Side-chain changes in a minibinder for nucleoid-associated protein DOE51_18210

Nucleoid-associated protein DOE51_18210 presents a mixed chemical surface. Flexible, greasy methionines line its helices close to a patch of acidic and basic side chains, and its chain ends in a hydrophobic tail. A binder must cover the nonpolar groups without leaving charges buried and unpaired.

Target sequence: MKGMPGGMAQLMKQANQMQMRMKKAQEELAAKEYEASTGGGAVKVKVNGDHMMLSLTIDPEVLKAGDVEMLQDMILSATNEAVKTARDTSAKEMEKITGGMNIPGLF

Starting minibinder, 89 residues: SKFNFNKTPAKRVFARARLTKRAKLFKALIKYVEGQGGDTPVEKRALRRLRKRRRLALAAIAVLDAGGSDEEVNDALDELWAPLSDDDD

Predicted structure:
């Protein structure tokens, strides 16, 4: 049986792997895309996990209605929903990382 | 998941080092969620659970630092990894 140096090296390797998994998960979450819509698809917004808007799609028929306030409300609603989904997904994924920290036999 | 810390005192040093790294990781996860906003119901639930994990990891370190028995250390570790309820605070 190897002594303390071998056991410490294994523990440090596992700790570093968890930090790398966290960093990789954060990078993957930042790249994920989230879409939300209002008005039955009349307004669609796509954001990423860093909350940058990637696209905004407006049905021309909504523009023809000429109701700027309604269009503004639809854009705000879709944007806020997409960002909320991104934030909630990130929180759930960060919590899941803790499940990987309880490695059998080593804590 | 139980260890006999009395027969290999080096295992206490390793356990403490691992718990220290875990507490730092919990802190980093907390900061990430807080940086996203931290104020939706889903975010608040995740933060409560992450903060509890960090508190319990720090408590386990404190048991080790106080020279706690093997039973006290194992109890702290069991509590750290016990399933969390939605109502934990």
């Amino acid at each position: 049986m190897k002594g303390m140096p071998g056991g410490m090296a294994q523990l440090m390797k596992q700790a570093n792997q968890m930090q790398m998994r966290m960093k990789k998960a954060q990078e993957e979450l930042a790249a994920k895309e989230y879409e939300a819509s209002t008005g039955g698809g009349a307004v669609k917004v796509k954001v990423n996990g860093d909350h940058m808007m990637l696209s905004l799609t407006i049905d021309p028929e909504v523009l023809k209605a000429g109701d700027v306030e309604m269009l503004q409300d639809m854009i705000l609603s879709a944007t806020n929903e997409a960002v909320k989904t991104a934030r909630d997904t990130s929180a759930k994924e960060m919590e899941k990382i803790t499940g990987g920290m309880n490695i059998p036999g080593l804590f | 998941s139980k260890f006999n810390f009395n027969k290999t005192p080096a295992k206490r040093v390793f356990a403490r080092a691992r718990l220290t790294k875990r507490a730092k990781l919990f802190k980093a996860l907390i900061k990430y969620v807080e940086g996203q906003g931290g104020d939706t119901p889903v975010e608040k639930r995740a933060l409560r659970r992450l903060r509890k994990r960090r508190r319990l990891a720090l408590a386990a370190i404190a048991v080790l630092d106080a020279g706690g028995s093997d039973e006290e250390v194992n109890d702290a570790l069991d509590e750290l990894w016990a399933p969390l309820s939605d109502d934990d605070d």

Binding has not been measured, and every structure and outcome here comes from a computational prediction. Each variant is compared with the template, the best design up to that point.

1. Methionine in place of Leu29, with leucine in place of Tyr32, is computed to be strongly unfavorable. Both sit in the binder's first helix, where Leu29 meets target Met22, Met94 and Ile97, and Tyr32 meets target Gln26 and Met94. The variant cannot be placed reliably on the target. Both replacements are nonpolar, so shape may matter, though neither can be blamed alone.

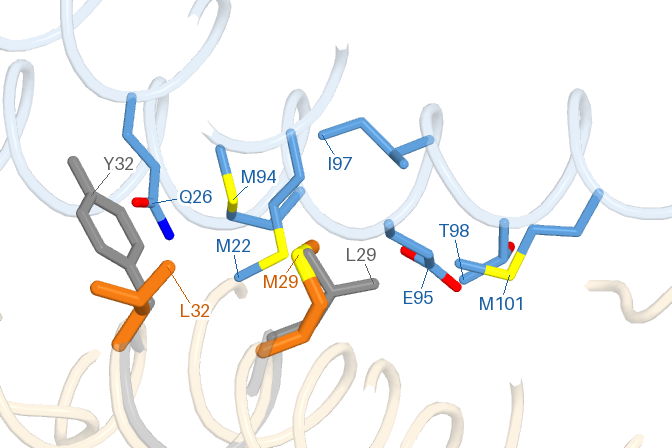
Methionine at 29 and leucine at 32 on the template's pose near target Met22, Gln26 and Met94, with old side chains gray, new ones orange and target residues blue. In every panel, a dashed line is a polar contact in that particular model; the text counts only contacts that most of the models share.

2. Methionine in place of Val42 comes out far behind in the prediction. In the second helix, the compact valine rests against target Asp88 and Lys92. A longer chain may fit poorly there, but the modelled complex is too uncertain to show this.

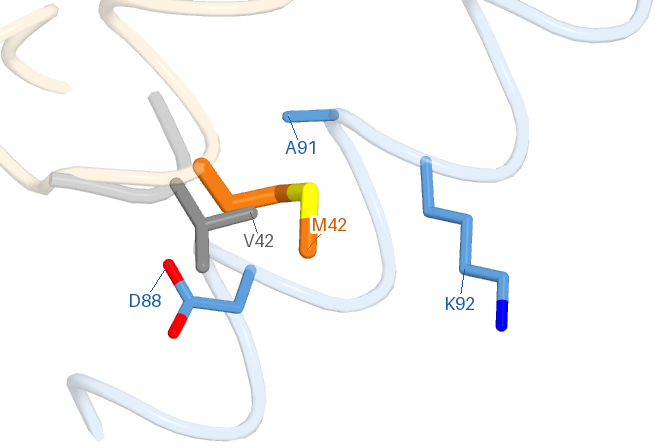
Methionine in place of Val42, beside target Asp88, Ala91 and Lys92.

3. With histidine in place of Gln36, the binder is predicted to bind much more weakly. This first-helix glutamine lies against target His51 and hydrogen bonds to it, while its backbone bonds to target Arg87. No dependable arrangement emerges with histidine, whose ring perhaps cannot match the reach of the flexible amide.

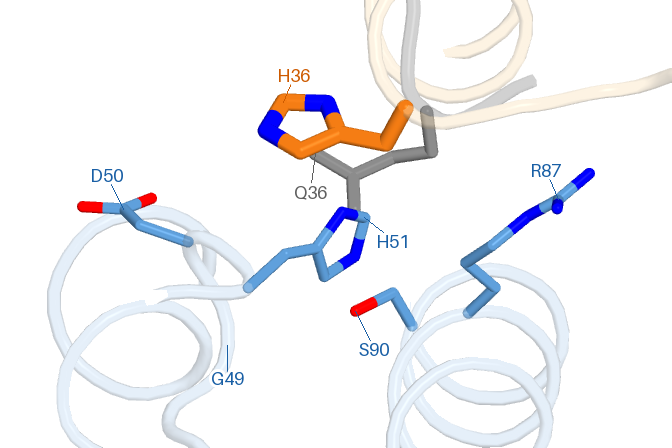
Histidine in place of Gln36, overlaid on the template's pose near target His51 and Arg87.

4. Tryptophan in place of Glu43 is computed to be highly unfavorable. The glutamate, in the second helix, forms a salt bridge with target Arg87 but also lies near the like charge of target Asp88. Lost pairing or added bulk probably outweighs any relief of repulsion, although the variant's own contacts are unresolved.

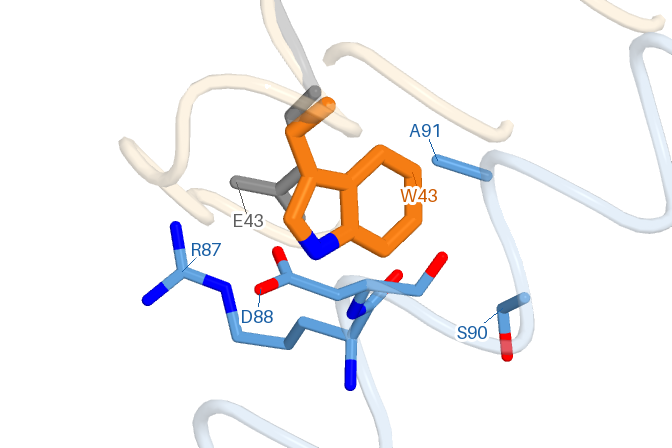
Tryptophan in place of Glu43, on the template's pose near target Arg87 and Asp88.

5. Tyrosine in place of Phe26 comes out behind in the prediction. The first-helix phenylalanine touches target Thr98 and Met101. Tyrosine keeps only Thr98, and binder Trp81 also loses Met101, suggesting that the added hydroxyl disturbs this nonpolar cluster.

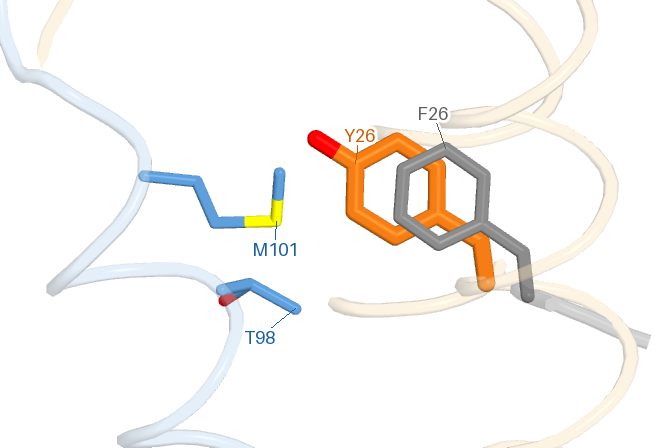
Tyrosine in place of Phe26, with target Thr98 and Met101.

6. Histidine in place of Ala46, together with arginine in place of Trp81, gives much weaker predicted binding. Ala46 in the second helix faces target Ala91, while Trp81 in the third covers target Met101 and Asn102. Crowding at the first site or loss of aromatic surface at the second could explain why the variant finds no clear position.

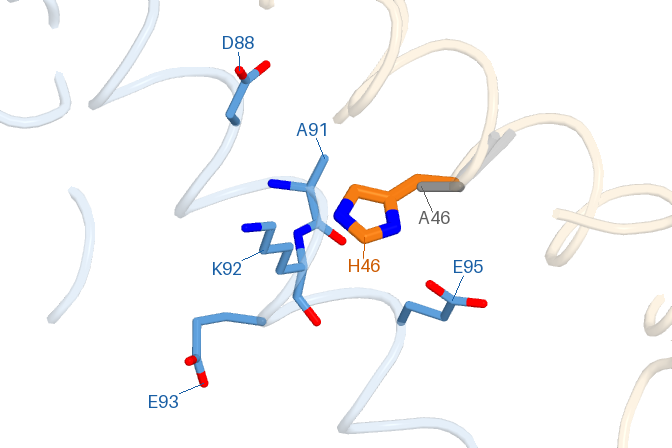
Histidine in place of Ala46, on the template's pose near target Ala91 and Glu95.

7. Tryptophan in place of Gly38 falls far behind in the prediction. This loop glycine only grazes target Arg87, so lost contacts do not explain the result, and the new complex is poorly defined. The turn may need glycine's backbone freedom or lack room for an indole.

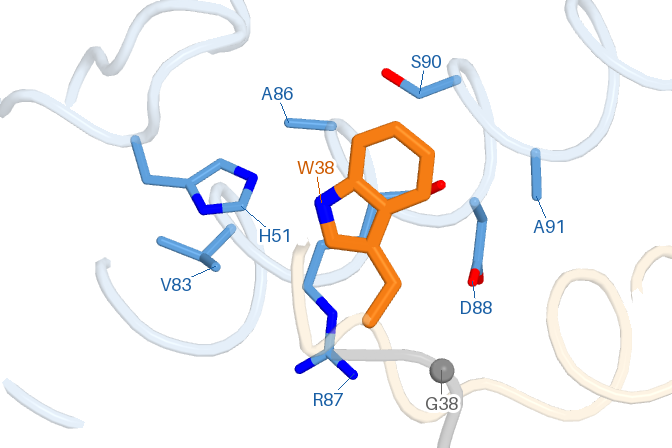
Tryptophan in place of Gly38, on the template's pose near target His51 and Arg87.

8. Methionine in place of Phe5 and leucine in place of Tyr32 are together computed to be very unfavorable. Phe5, in the binder's opening loop, meets target Phe107, and Tyr32 covers target Gln26 and Met94. Without these rings the binding mode is uncertain. The leucine is shared with variant 1, which casts suspicion on it without isolating its effect.

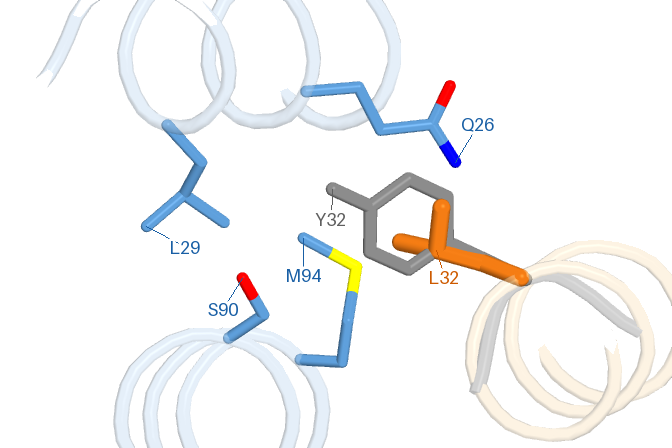
Leucine in place of Tyr32, on the template's pose near target Gln26 and Met94.

9. A variant with serine in place of Phe3 and valine in place of Leu29 is predicted to bind far more weakly. Phe3 reaches from the opening loop to target Gly105 and Phe107, while Leu29 sits among target Met22, Met94 and Ile97. Both changes remove nonpolar surface, a plausible reason that no convincing complex forms in the model.

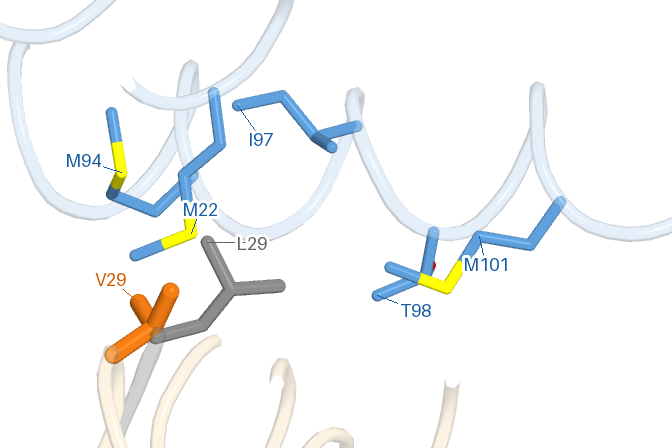
Valine in place of Leu29, on the template's pose near target Met22, Met94 and Ile97.

10. Phenylalanine in place of Lys7 comes out ahead in the prediction and gives the new template. Neither side chain at this loop position touches the target consistently, and binder Phe14 loses its contact with target Met4. The contacts do not account for the gain.

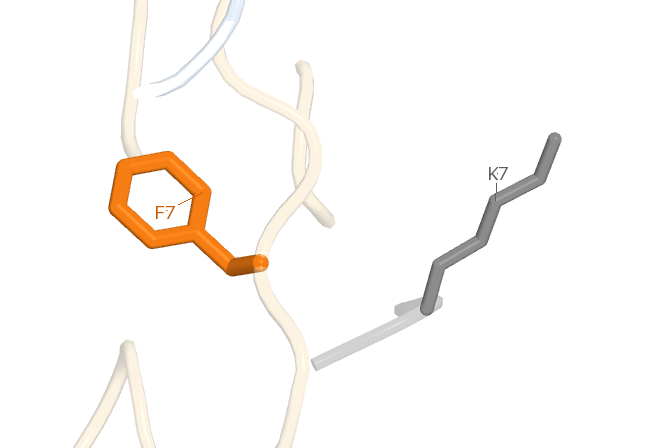
Phenylalanine in place of Lys7, with the old binder laid onto the new pose and no target residue near enough to draw.

11. Serine in place of Phe14, with threonine in place of Glu43, is computed to be strongly unfavorable. In the template, first-helix Phe14 leans on target Met8 and Glu43 pairs with target Arg87. The small, neutral replacements supply neither ring nor charge, and either loss might explain the unsettled docking.

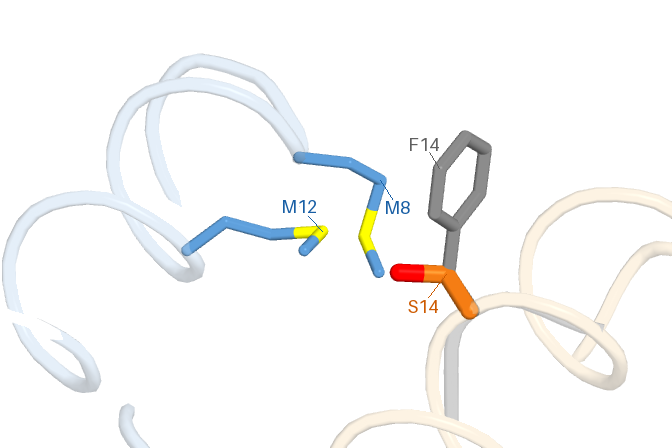
Serine in place of Phe14, on the template's pose near target Met8 and Met12.

12. Tyrosine in place of Arg18 comes out far behind in the prediction. From the first helix, the arginine lies along target Leu11 and Phe107 and hydrogen bonds to the Phe107 backbone. The variant has no trustworthy placement, suggesting that in this template tyrosine cannot make up for arginine's hold on the tail.

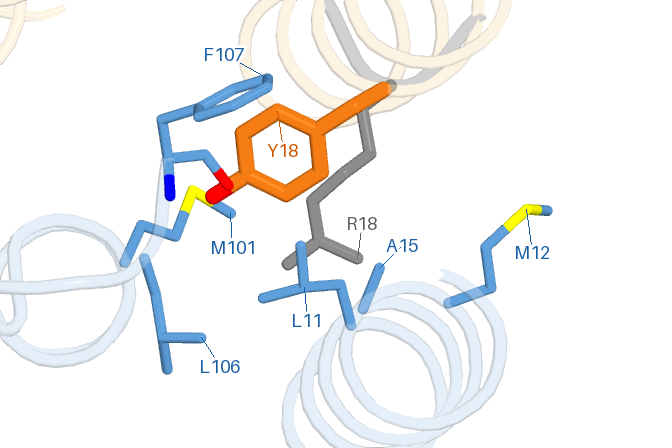
Tyrosine in place of Arg18, on the template's pose near target Leu11 and Phe107.

13. Methionine in place of Phe14, combined with phenylalanine in place of Leu50, is computed to be favorable, and both enter the template. Met14 keeps target Met8 and adds Leu11. In the second helix, Leu50 only brushes target Thr98, whereas the broader Phe50 spreads over target Met94, Glu95 and Thr98. Binder Arg22 gains target Phe107, and binder Tyr32 gains a hydrogen bond to target Ser90. Against this, binder Leu29 loses target Ile97, and binder Val33 loses target Ala91 and Met94. The new packing appears to outweigh these losses, but the credit cannot be divided.

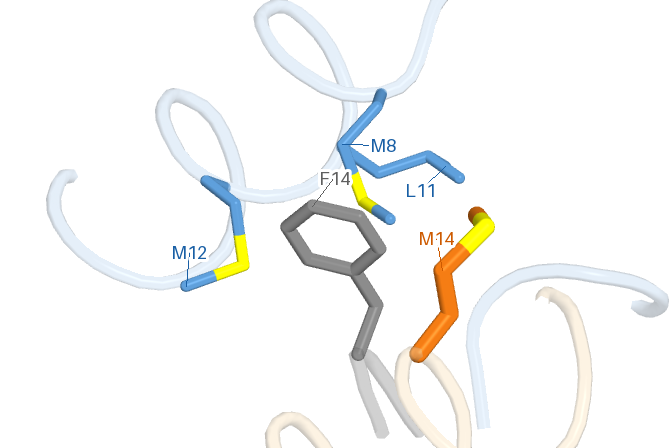
Methionine in place of Phe14, with target Met8, Leu11 and Met12.

14. With tryptophan in place of both Arg18 and Thr40, predicted binding is much weaker. Arg18 now touches target Leu106 and Phe107 and bonds to the Leu106 backbone, while loop residue Thr40 hydrogen bonds to target Asp88. Bulky indoles probably cannot reproduce these polar links, though their positions remain undetermined.

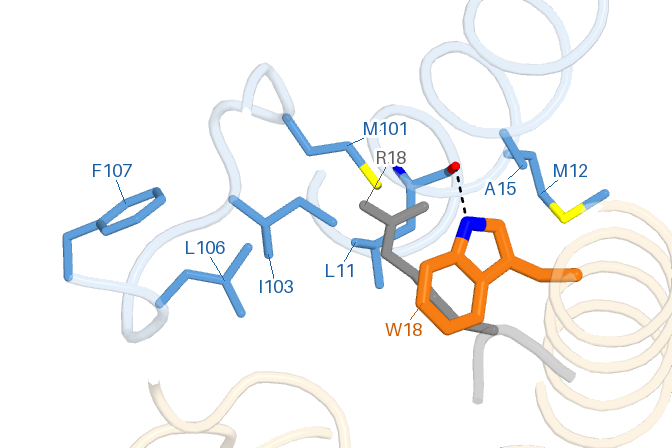
Tryptophan in place of Arg18, with target Leu11, Leu106 and Phe107.

15. Isoleucine in place of Phe5, with tyrosine in place of Arg18, lands far behind in the prediction. Both original residues hold the target's tail, Phe5 at Gly105 and Phe107, and Arg18 at Leu106 and Phe107. Loosening that grip may be why the model finds no firm arrangement.

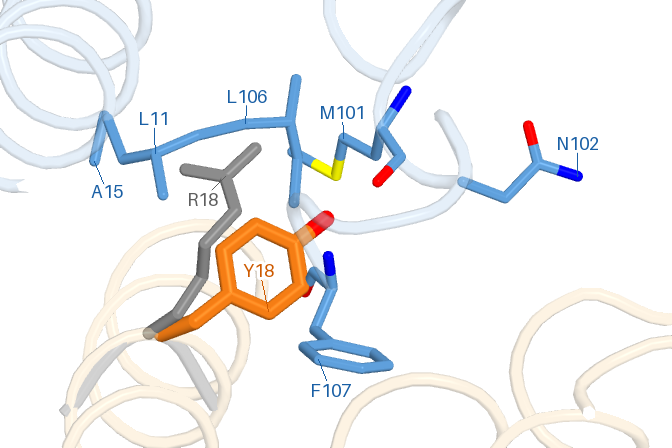
Tyrosine in place of Arg18, on the template's pose near target Leu106 and Phe107.

16. Threonine in place of Tyr32 and valine in place of Ala46 are computed to be very unfavorable as a pair. Tyr32 spans target Gln26, Ser90 and Met94, bonding to Ser90, and Ala46 now abuts target Glu95. Threonine is probably too short, and valine may crowd its neighbors, but no reliable complex is available to distinguish these effects.

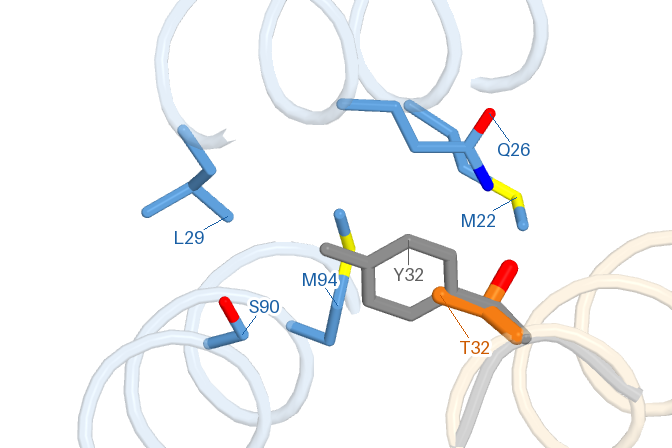
Threonine in place of Tyr32, on the template's pose near target Gln26, Ser90 and Met94.

17. The variant with threonine in place of Lys21 and serine in place of Phe26 is predicted to bind far more weakly. Along the first helix, Lys21 hydrogen bonds to target Asn16, and Phe26 covers target Thr98 and Met101. The new interface is ill defined, and both shorter side chains may fail to reach their partners.

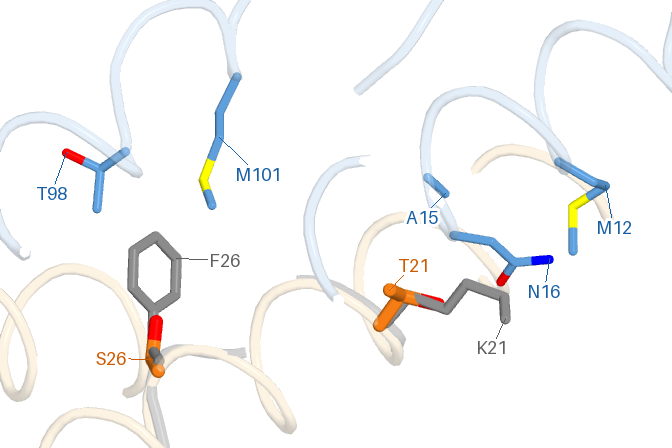
Threonine at 21 and serine at 26, on the template's pose near target Asn16, Thr98 and Met101.

18. Tyrosine in place of Arg18, with isoleucine in place of Arg22, comes out far ahead in the prediction, and both are carried forward. The two first-helix arginines bond to the backbone of the target's tail. Tyr18 instead lies on the target helix at Leu11, Met12 and Ala15, a nonpolar patch suited to a ring, while Ile22 only skims Ala15. Binder Phe3 gains target Leu11 and Ile103, and binder Phe5 gains target Gly7. Binder Leu25 and Phe26 release target Met101, and binder Ala28 leaves target Met22. Since the same tyrosine fares badly in variants 12 and 15, which retain Arg22, removing both arginines may be what permits this rearrangement. Isoleucine is not tested alone.

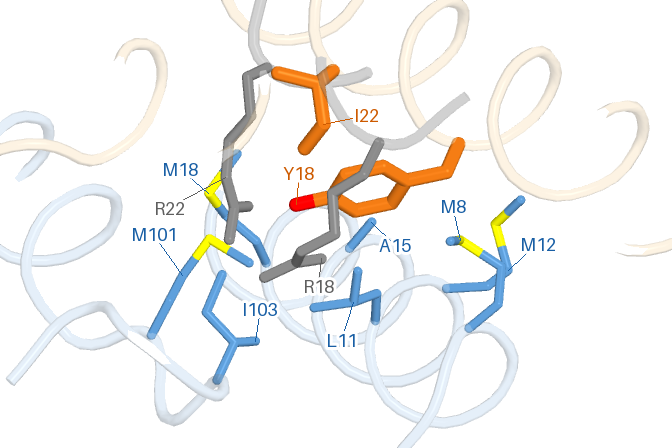
Tyrosine at 18 and isoleucine at 22, with target Leu11, Met12 and Ala15.

19. Valine in place of Phe7, with isoleucine in place of Tyr18, is computed to be unfavorable. In this template Phe7 reaches target Met8, whereas valine makes no lasting contact. Ile18 keeps target Leu11 and Met12 but trades Ala15 for Met8. Binder Lys11 gains target Met8 and binder Ile22 settles against target Leu11 and Ala15, yet binder Phe3 and Phe5 lose the contacts gained in variant 18. The smaller side chains seem to support the opening loop less well, though either change could be responsible.

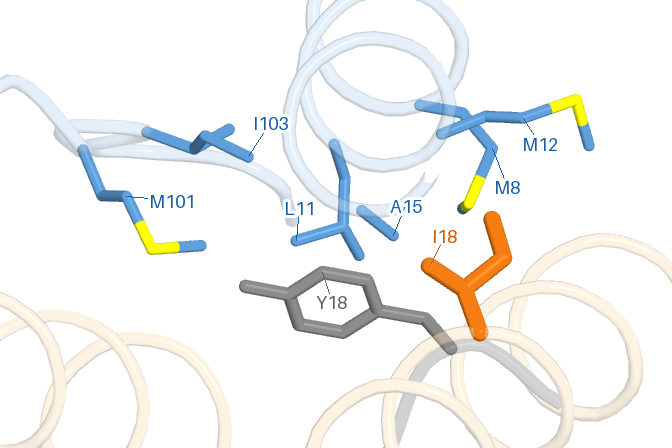
Isoleucine in place of Tyr18, with target Met8, Leu11 and Met12.

The best design is variant 18, which carries Phe7, Met14, Tyr18, Ile22 and Phe50. It is predicted to bind far more tightly than the starting design, and its interface is modelled with confidence.

Final sequence: SKFNFNFTPAKRVMARAYLTKIAKLFKALIKYVEGQGGDTPVEKRALRRFRKRRRLALAAIAVLDAGGSDEEVNDALDELWAPLSDDDD

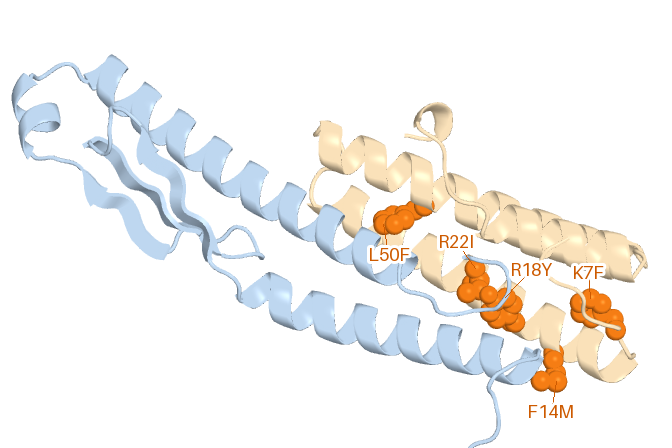
The final complex, with the target pale blue, the binder pale orange and side chains that differ from the start as orange spheres.

The predictions favor broad nonpolar cover of the target helix from Gly7 to Ala15, supplied by phenylalanines at binder positions 3, 5 and 7, methionine at 14, and tyrosine at 18 accompanied by isoleucine at 22. Around target Met22, Met94 and Thr98, the preferred binder has leucines at 25 and 29 and aromatic rings at 26, 32 and 50, while its Trp81 covers target Met101 and Ile103.

Polar groups call for matched partners. Binder Lys21, Tyr32, Gln36 and Thr40 hydrogen bond to target Asn16, Ser90, His51 and Asp88, respectively. Binder Asp39 and Glu43 pair with target Arg87, and binder Arg45 and Arg49 with target Glu95.

The predictions disfavor a hydroxyl on the ring at binder position 26, histidine at 36, tryptophan at 38 or 43, methionine at 42, and an aromatic residue at 18 while Arg22 remains. Enlarging Ala46 or trading interface rings for small side chains also appears costly, although that evidence comes only from paired changes.